# Designing a nanobody against a DUF3343 domain-containing protein

The target was a DUF3343 domain-containing protein from Eubacteriales.

Target sequence: MDYYLAIYSSVTLATRVQRQLGYEGENVGMLHTPRSISKGGCSYALRFKKNKLPIVKKVSEQLGIKIKGIYKEIGNDCYKAYEQV

Starting nanobody, numbered sequentially along the chain: QVKLEESGGGSVQTGGSLRLTCAASGRTSSGLAMGWFRQAPGKEREFVSGISAFGSRTGYADSVKGRFTISRDNAKNTVDLQMNSLKPEDTAIYYCAAIRDFRGLRNEEAYEYWGQGTQVTVSS

The two are predicted to dock like this:
Amino acid sequence: MDYYLAIYSSVTLATRVQRQLGYEGENVGMLHTPRSISKGGCSYALRFKKNKLPIVKKVSEQLGIKIKGIYKEIGNDCYKAYEQV
Amino acid sequence: QVKLEESGGGSVQTGGSLRLTCAASGRTSSGLAMGWFRQAPGKEREFVSGISAFGSRTGYADSVKGRFTISRDNAKNTVDLQMNSLKPEDTAIYYCAAIRDFRGLRNEEAYEYWGQGTQVTVSS
Repeated sequence: MDYYLAIYSSVTLATRVQRQLGYEGENVGMLHTPRSISKGGCSYALRFKKNKLPIVKKVSEQLGIKIKGIYKEIGNDCYKAYEQV
Repeated sequence: QVKLEESGGGSVQTGGSLRLTCAASGRTSSGLAMGWFRQAPGKEREFVSGISAFGSRTGYADSVKGRFTISRDNAKNTVDLQMNSLKPEDTAIYYCAAIRDFRGLRNEEAYEYWGQGTQVTVSS
């Protein structure tokens, strides 16, 4: 099961994208950006299966909200790592 | 402030096809899910089909599944309903409507914007 993170610069921006995805019928998770990939400041990520990446990008673009980075989630429940895509 | 205009209605024989188009215009017309409803004489208006704002989800009434196909073109800001294998019971005024949240697609009362309707008549 491949999961991806899309990083946003604030919780407000991530929430706006998540809400519009919800209106589309797409349920995605939200979390603080993992420290291992944080580039400073407070940032938030949406977490979703690989097949939702196109709609996440599309909704973000339509709202004028920049995705700061996209990462593939690697590893298992005990330890997760992230690879920039 | 969203304006919806239906087109493509008309008369056909049983087994025929029609394609309805709903053109959306106005501020915030993008980002809306769209639904088609129909009302036959003497009946309550009923849900026919709908599509999410970015086209990732669709819904159909049981009575039209397999015969009708909904699609959208967000560059043209239009939604189409392809109606195949038409039957006399499909005769109705067809209304295009818009709703923000696709999860309310089948709830007529949740729709914020409505078109004027277009007549579809299917003769035997």

All structures and binding outcomes described here were predicted by computation, and none was measured in an experiment.

## CDR3 near target Y23

R100K left predicted affinity about the same as that of the starting design, which remained the running best. The binder's R100 lay against target Y23, and lysine kept that contact, probably because both side chains offer a long aliphatic stem to an aromatic ring. Elsewhere, binder S56 lost a hydrogen bond to target E26 at no evident cost.

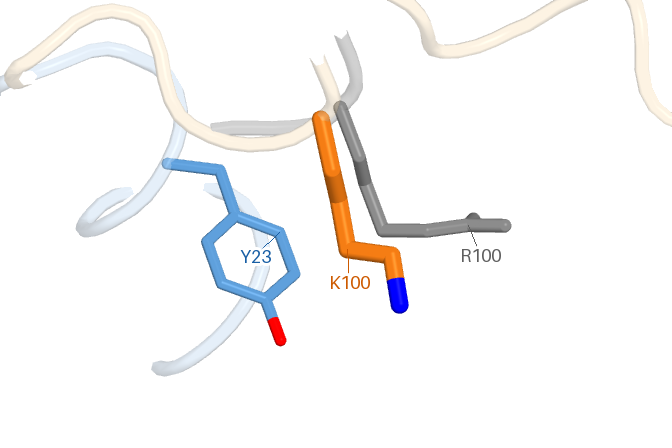
R100K beside target Y23, with the old side chain in gray, the new one in orange and target residues in blue. Each close-up shows one of several predicted models, with close polar atoms joined by dashes; only those that persist from model to model count as bonds in the text.

I99V lowered predicted affinity and was dropped. I99 had no consistent contact with the target, and the variant could not be placed reliably, so contacts do not explain the loss. The extra carbon of isoleucine may have helped support CDR3 from within.

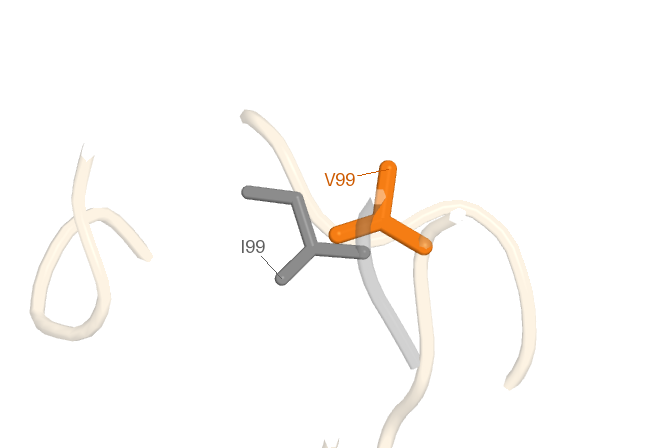
I99V overlaid on the earlier design's pose, with no target residue near enough to draw.

Predicted affinity also fell with D101R, which was set aside. D101 had rested against target Y23, whereas the arginine variant had no dependable binding geometry. Reversing the charge next to the binder's own R100 and R103 may have crowded the loop with positive groups.

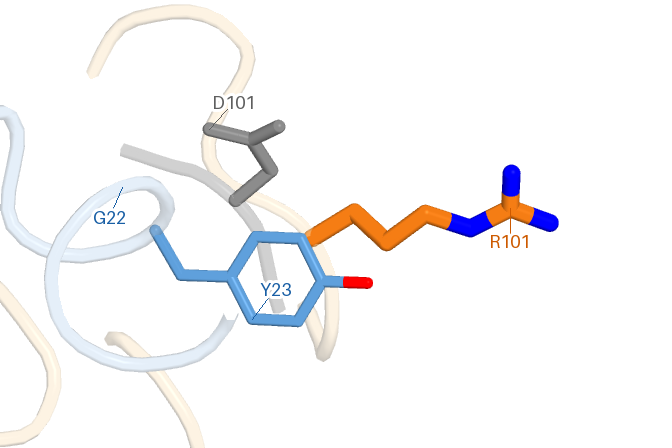
D101R with target G22 and Y23.

## CDR2 around target E24

S52G gave lower predicted affinity. Binder S52 had both touched target E24 and hydrogen-bonded to it, and with glycine the complex became uncertain. A serine hydroxyl is a good donor for a carboxylate, and glycine probably gave up that bond while loosening the loop. Serine stayed.

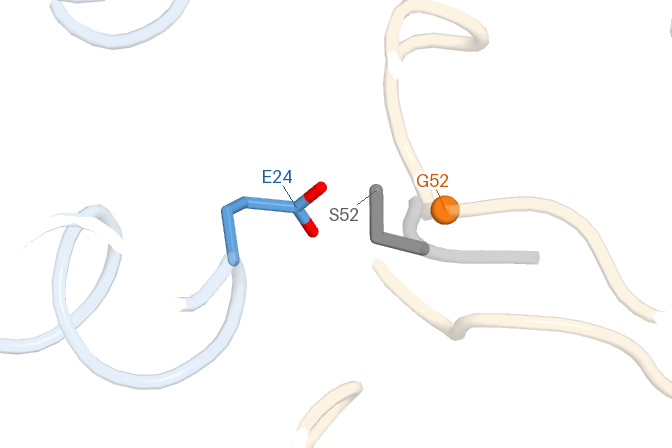
S52G next to target E24.

With G55T, predicted affinity was much lower, and the starting design was again retained. Binder G55 had hydrogen-bonded to target E24 through its backbone, but the variant yielded no trustworthy pose. Glycine can adopt backbone angles that are difficult for a β-branched residue, so threonine may have distorted the turn around E24.

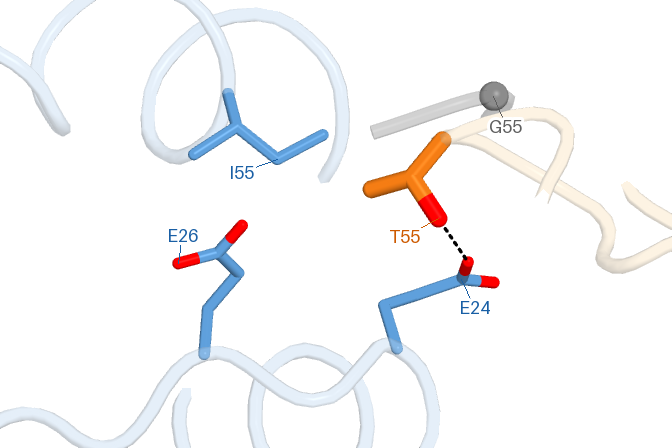
G55T with target E24, E26 and I55.

## CDR1 near target Q20

G31A made little difference to predicted affinity and was not kept. G31 only grazed target Q20, while alanine formed a backbone hydrogen bond to it. Binder S56 meanwhile lost its bond to target E26, and binder R57 was no longer close to the like charge of target K52. These gains and losses may have cancelled.

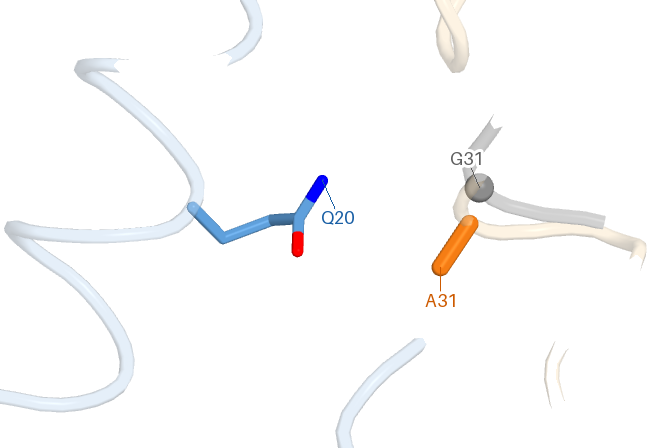
G31A beside target Q20.

G31L raised predicted affinity and became the running best. Leucine made the same backbone hydrogen bond to target Q20 as alanine had, and it also nestled against target Q20 and L63. The comparison suggests that the gain came from a nonpolar side chain long enough to reach the target's helical surface.

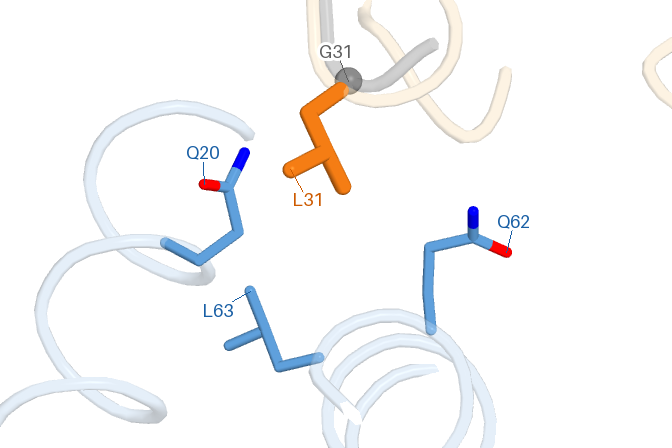
G31L with target Q20, Q62 and L63.

## Across the three binding loops

R100K, now made in the design carrying L31, gave much lower predicted affinity and was rejected. Arginine had been in contact with target Y23, and this time the lysine variant could not be positioned with confidence. The contacts do not show why the same mutation had been tolerated earlier. A substitution that looks harmless in one background needs checking again in another.

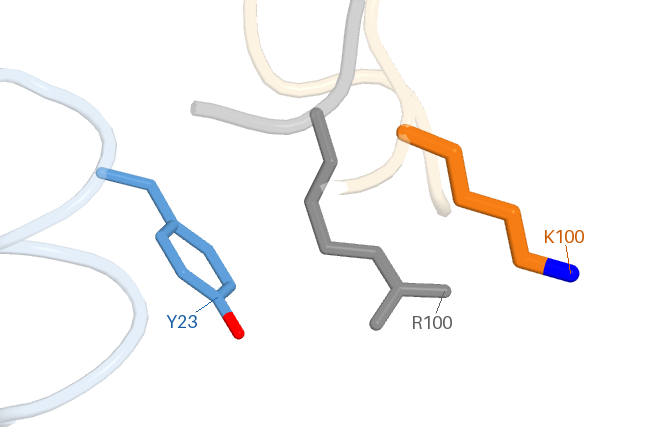
R100K superimposed on the earlier design's pose, near target Y23.

R57Y lowered predicted affinity sharply. Binder R57 had formed a salt bridge with target E26, lain against target G25 and hydrogen-bonded to the G25 backbone. No reliable complex emerged with tyrosine, which cannot make a salt bridge. The arginine was kept, its attraction to this acidic loop apparently outweighing its proximity to target K52.

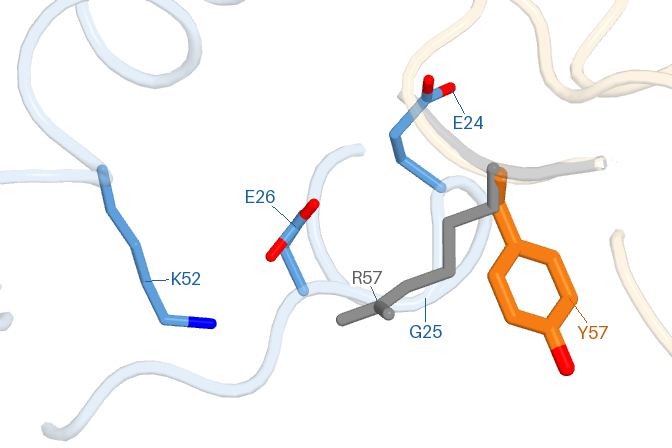
R57Y placed on the earlier design's pose, with target E24, G25, E26 and K52.

After S30N, predicted affinity was essentially unchanged, so the running best stood. In that design, binder S30 hydrogen-bonded to target Q62, which asparagine merely brushed. The bond thus seemed to contribute little, as is common when water can take the place of a polar partner.

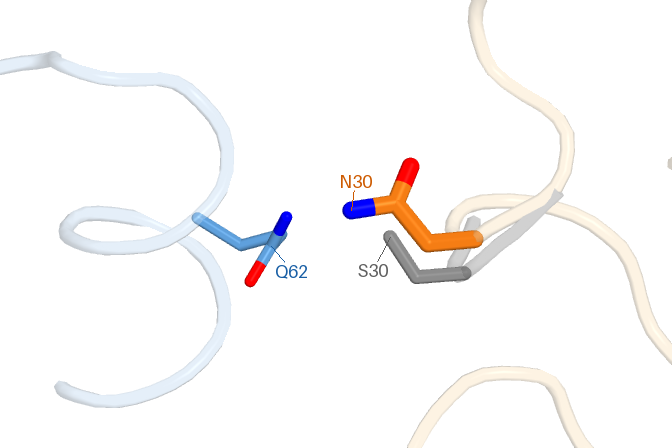
S30N beside target Q62.

F54E brought a large drop in predicted affinity and was discarded. The binder's F54 had spread over target Q20, E24, I55, K58, V59 and Q62, with its backbone hydrogen-bonded to E24. The glutamate variant had no well-defined placement. A carboxylate here would probably be repelled by E24 and poorly solvated beside I55 and V59.

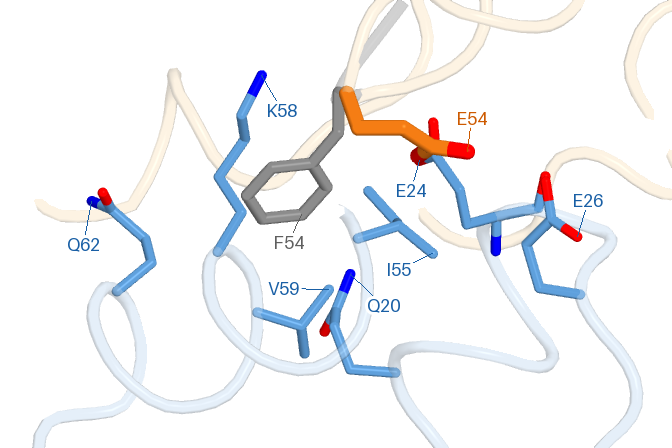
F54E overlaid on the earlier design's pose, among target Q20, E24, E26, I55, K58, V59 and Q62.

Predicted affinity was far lower with F102R, so phenylalanine remained. F102 had shared a backbone-to-backbone hydrogen bond with target Y23 and leaned on target E24. The arginine variant gave no credible pose, despite offering a charge complementary to E24. The phenyl ring may have been needed to hold CDR3 in shape for the backbone bond.

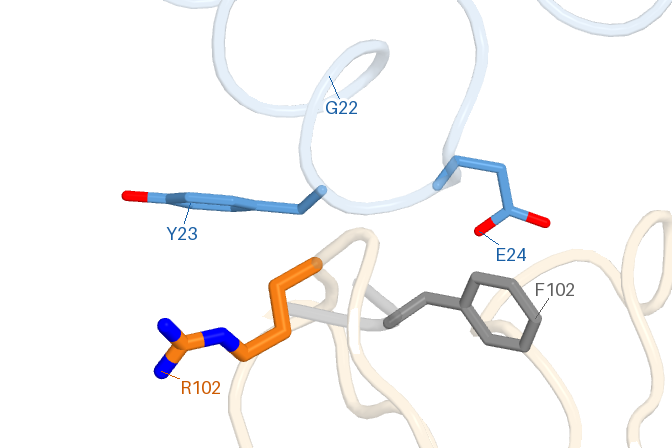
F102R set on the earlier design's pose, with target G22, Y23 and E24.

A53W produced much lower predicted affinity and was not carried forward. Binder A53 had hydrogen-bonded to target E24 through its backbone, and with tryptophan the binding mode was unresolved. Such a bond requires a close approach, which likely left no room for an indole ring.

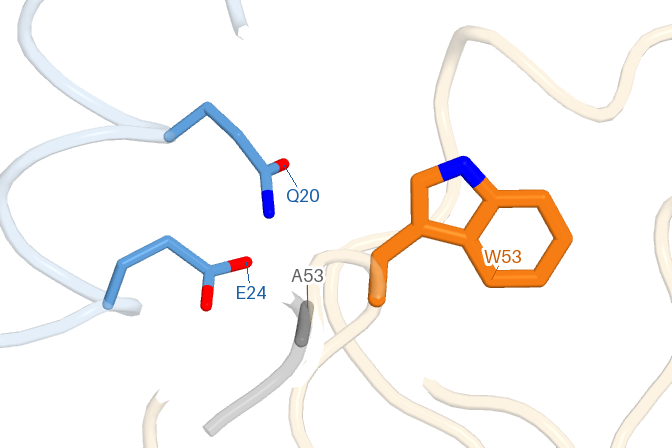
A53W with target Q20 and E24.

## Positions along CDR3

L105A gave higher predicted affinity and joined G31L in the running best. Neither leucine nor alanine at this position touched the target consistently. The only contact changes were losses, as binder L31 stopped resting on target Q20 and binder R57 on target G25, and these do not account for the gain. An indirect effect on the conformation of CDR3 is possible.

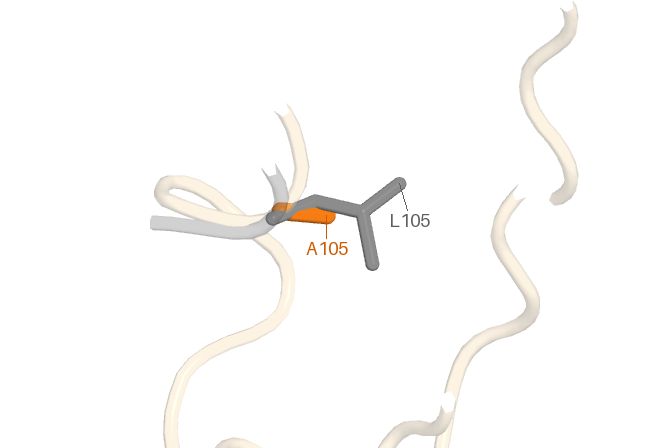
L105A, with no target residue within drawing range.

F102D lowered predicted affinity steeply and was abandoned. The running best still had the backbone hydrogen bond between F102 and target Y23, while the aspartate variant could not be placed with any certainty. Repulsion from target E24 may have contributed. Since arginine had also fared badly, however, loss of the large nonpolar ring was the simpler explanation for both results.

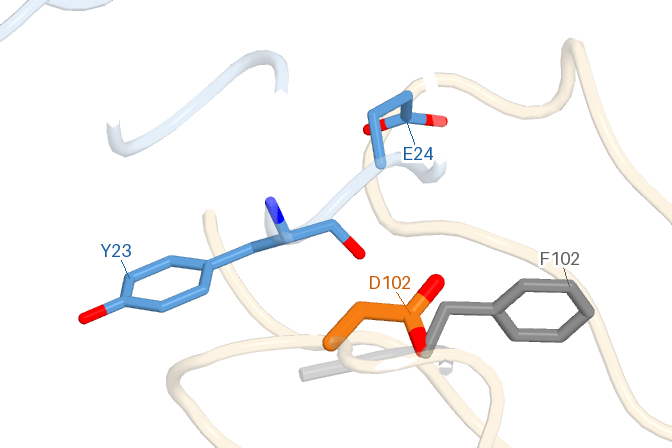
F102D superimposed on the earlier design's pose, near target Y23 and E24.

## CDR2, CDR1 and the target's helical surface

S56Y resulted in lower predicted affinity, and serine was retained. Binder S56 had hydrogen-bonded to target E24 through both backbone and side chain, bonded to target E26, and touched target E24 and I55. Tyrosine kept only the I55 contact. Binder F54 also lost touch with I55, and binder R103 with target G22. Although binder R57 gained a bond to the E24 backbone and was no longer near target K52, this apparently did not make up for losing a compact donor beside the glutamates.

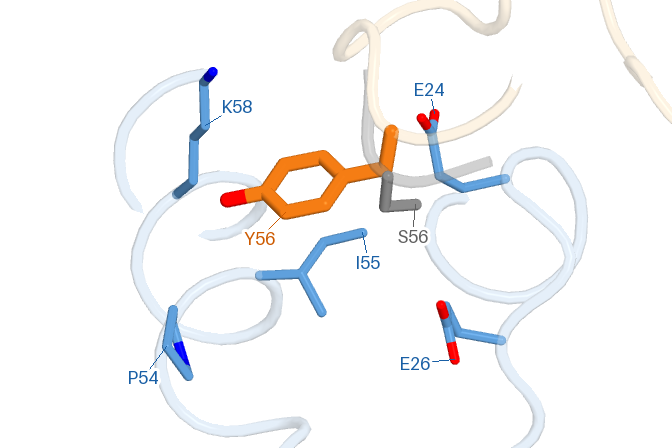
S56Y with target E24, E26, P54, I55 and K58.

With F54A, predicted affinity was higher, and the mutation was added to the running best. Alanine gave up the ring's contacts with target Q20, I55, V59 and Q62. It still touched target E24 and K58, kept the backbone hydrogen bond to E24 and added one to K58. Binder A53 gained a backbone bond to target Q62, while binder R57 bonded to the E24 backbone and settled against target G25 again.

The binder also lost the S30 bond to Q62, the S56 bond to E26 and the close packing of S52 with E24. On balance, removing the ring seems to have let the CDR2 backbone fit the target better, even though the side chain covered less surface.

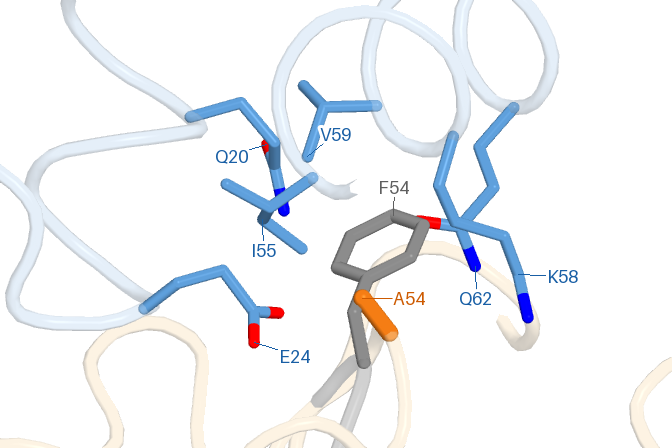
F54A among target Q20, E24, I55, K58, V59 and Q62.

T28G had no appreciable effect on predicted affinity and was left out. Neither threonine nor glycine made lasting contact with the target, consistent with a CDR1 position outside the interface.

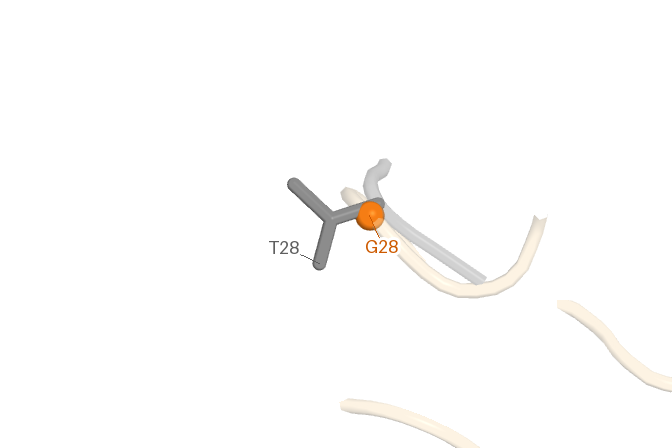
T28G, with no target residue close enough to show.

A54Y lowered predicted affinity, leaving alanine in the running best. Tyrosine restored contacts with target I55, V59 and Q62 but lost the backbone hydrogen bond to target K58. Binder S52 and S56 drew against target E24, and binder G55 regained its backbone bond to that residue. However, binder A53 lost its bond to Q62, and binder L31 lost both its bond to target Q20 and its contact with target L63. As with phenylalanine, a ring here appeared to hinder the fit of neighboring residues.

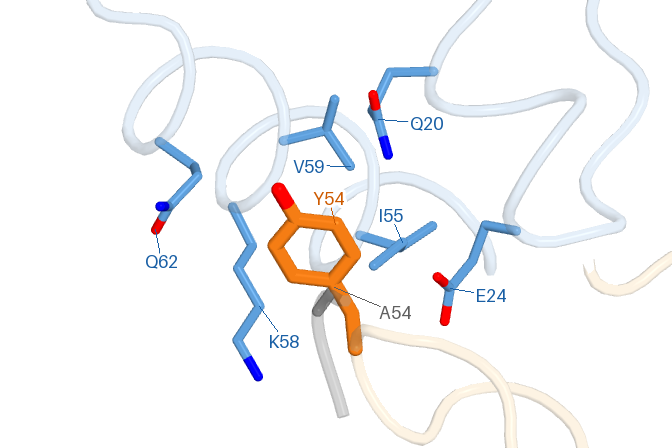
A54Y among target Q20, E24, I55, K58, V59 and Q62.

## The whole interface

The best design overall carried G31L+F54A+L105A. Its predicted affinity was much higher than that of the starting nanobody, and its interface was modelled with moderate confidence.

Final sequence: QVKLEESGGGSVQTGGSLRLTCAASGRTSSLLAMGWFRQAPGKEREFVSGISAAGSRTGYADSVKGRFTISRDNAKNTVDLQMNSLKPEDTAIYYCAAIRDFRGARNEEAYEYWGQGTQVTVSS

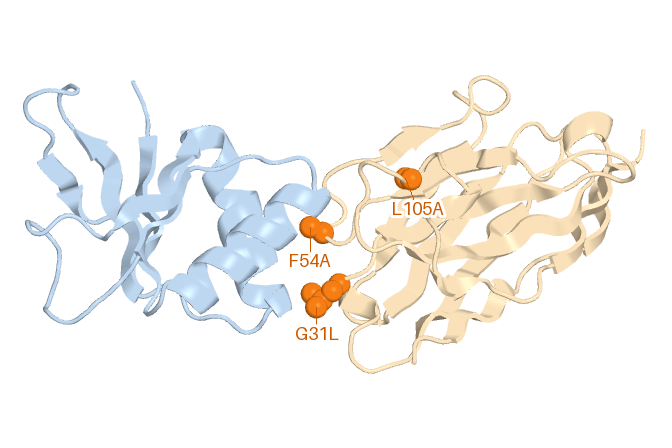
The final complex, with the target in pale blue, the binder in pale orange and side chains that differ from the start as orange spheres.

The predictions favored a compact CDR2 wrapped around target E24. Binder S52 and S56 supplied small hydroxyl donors, and A53 and A54 bonded to E24 through their backbones while also reaching target Q62 and K58, respectively. Glycine was preferred to threonine at binder position 55. The positive side chain of R57 paired with target E26 and bonded to the neighboring backbone.

In CDR1, the models favored leucine at position 31, long and nonpolar enough to meet target Q62 and L63 while its backbone bonded to Q20. In CDR3, they favored retaining R100 and D101 against target Y23, with the aromatic F102 bonded to the Y23 backbone. Binder R103 contacted target G22 and G25, although it was never varied. Away from direct contact, isoleucine was preferred at binder position 99 and alanine at 105.

The predictions argued against aromatic rings at binder positions 53, 54, 56 and 57, an acid at 54, and either charge at 102. They also disfavored removing the S52 hydroxyl, reversing the charge of D101, or putting lysine at 100 once L31 was present.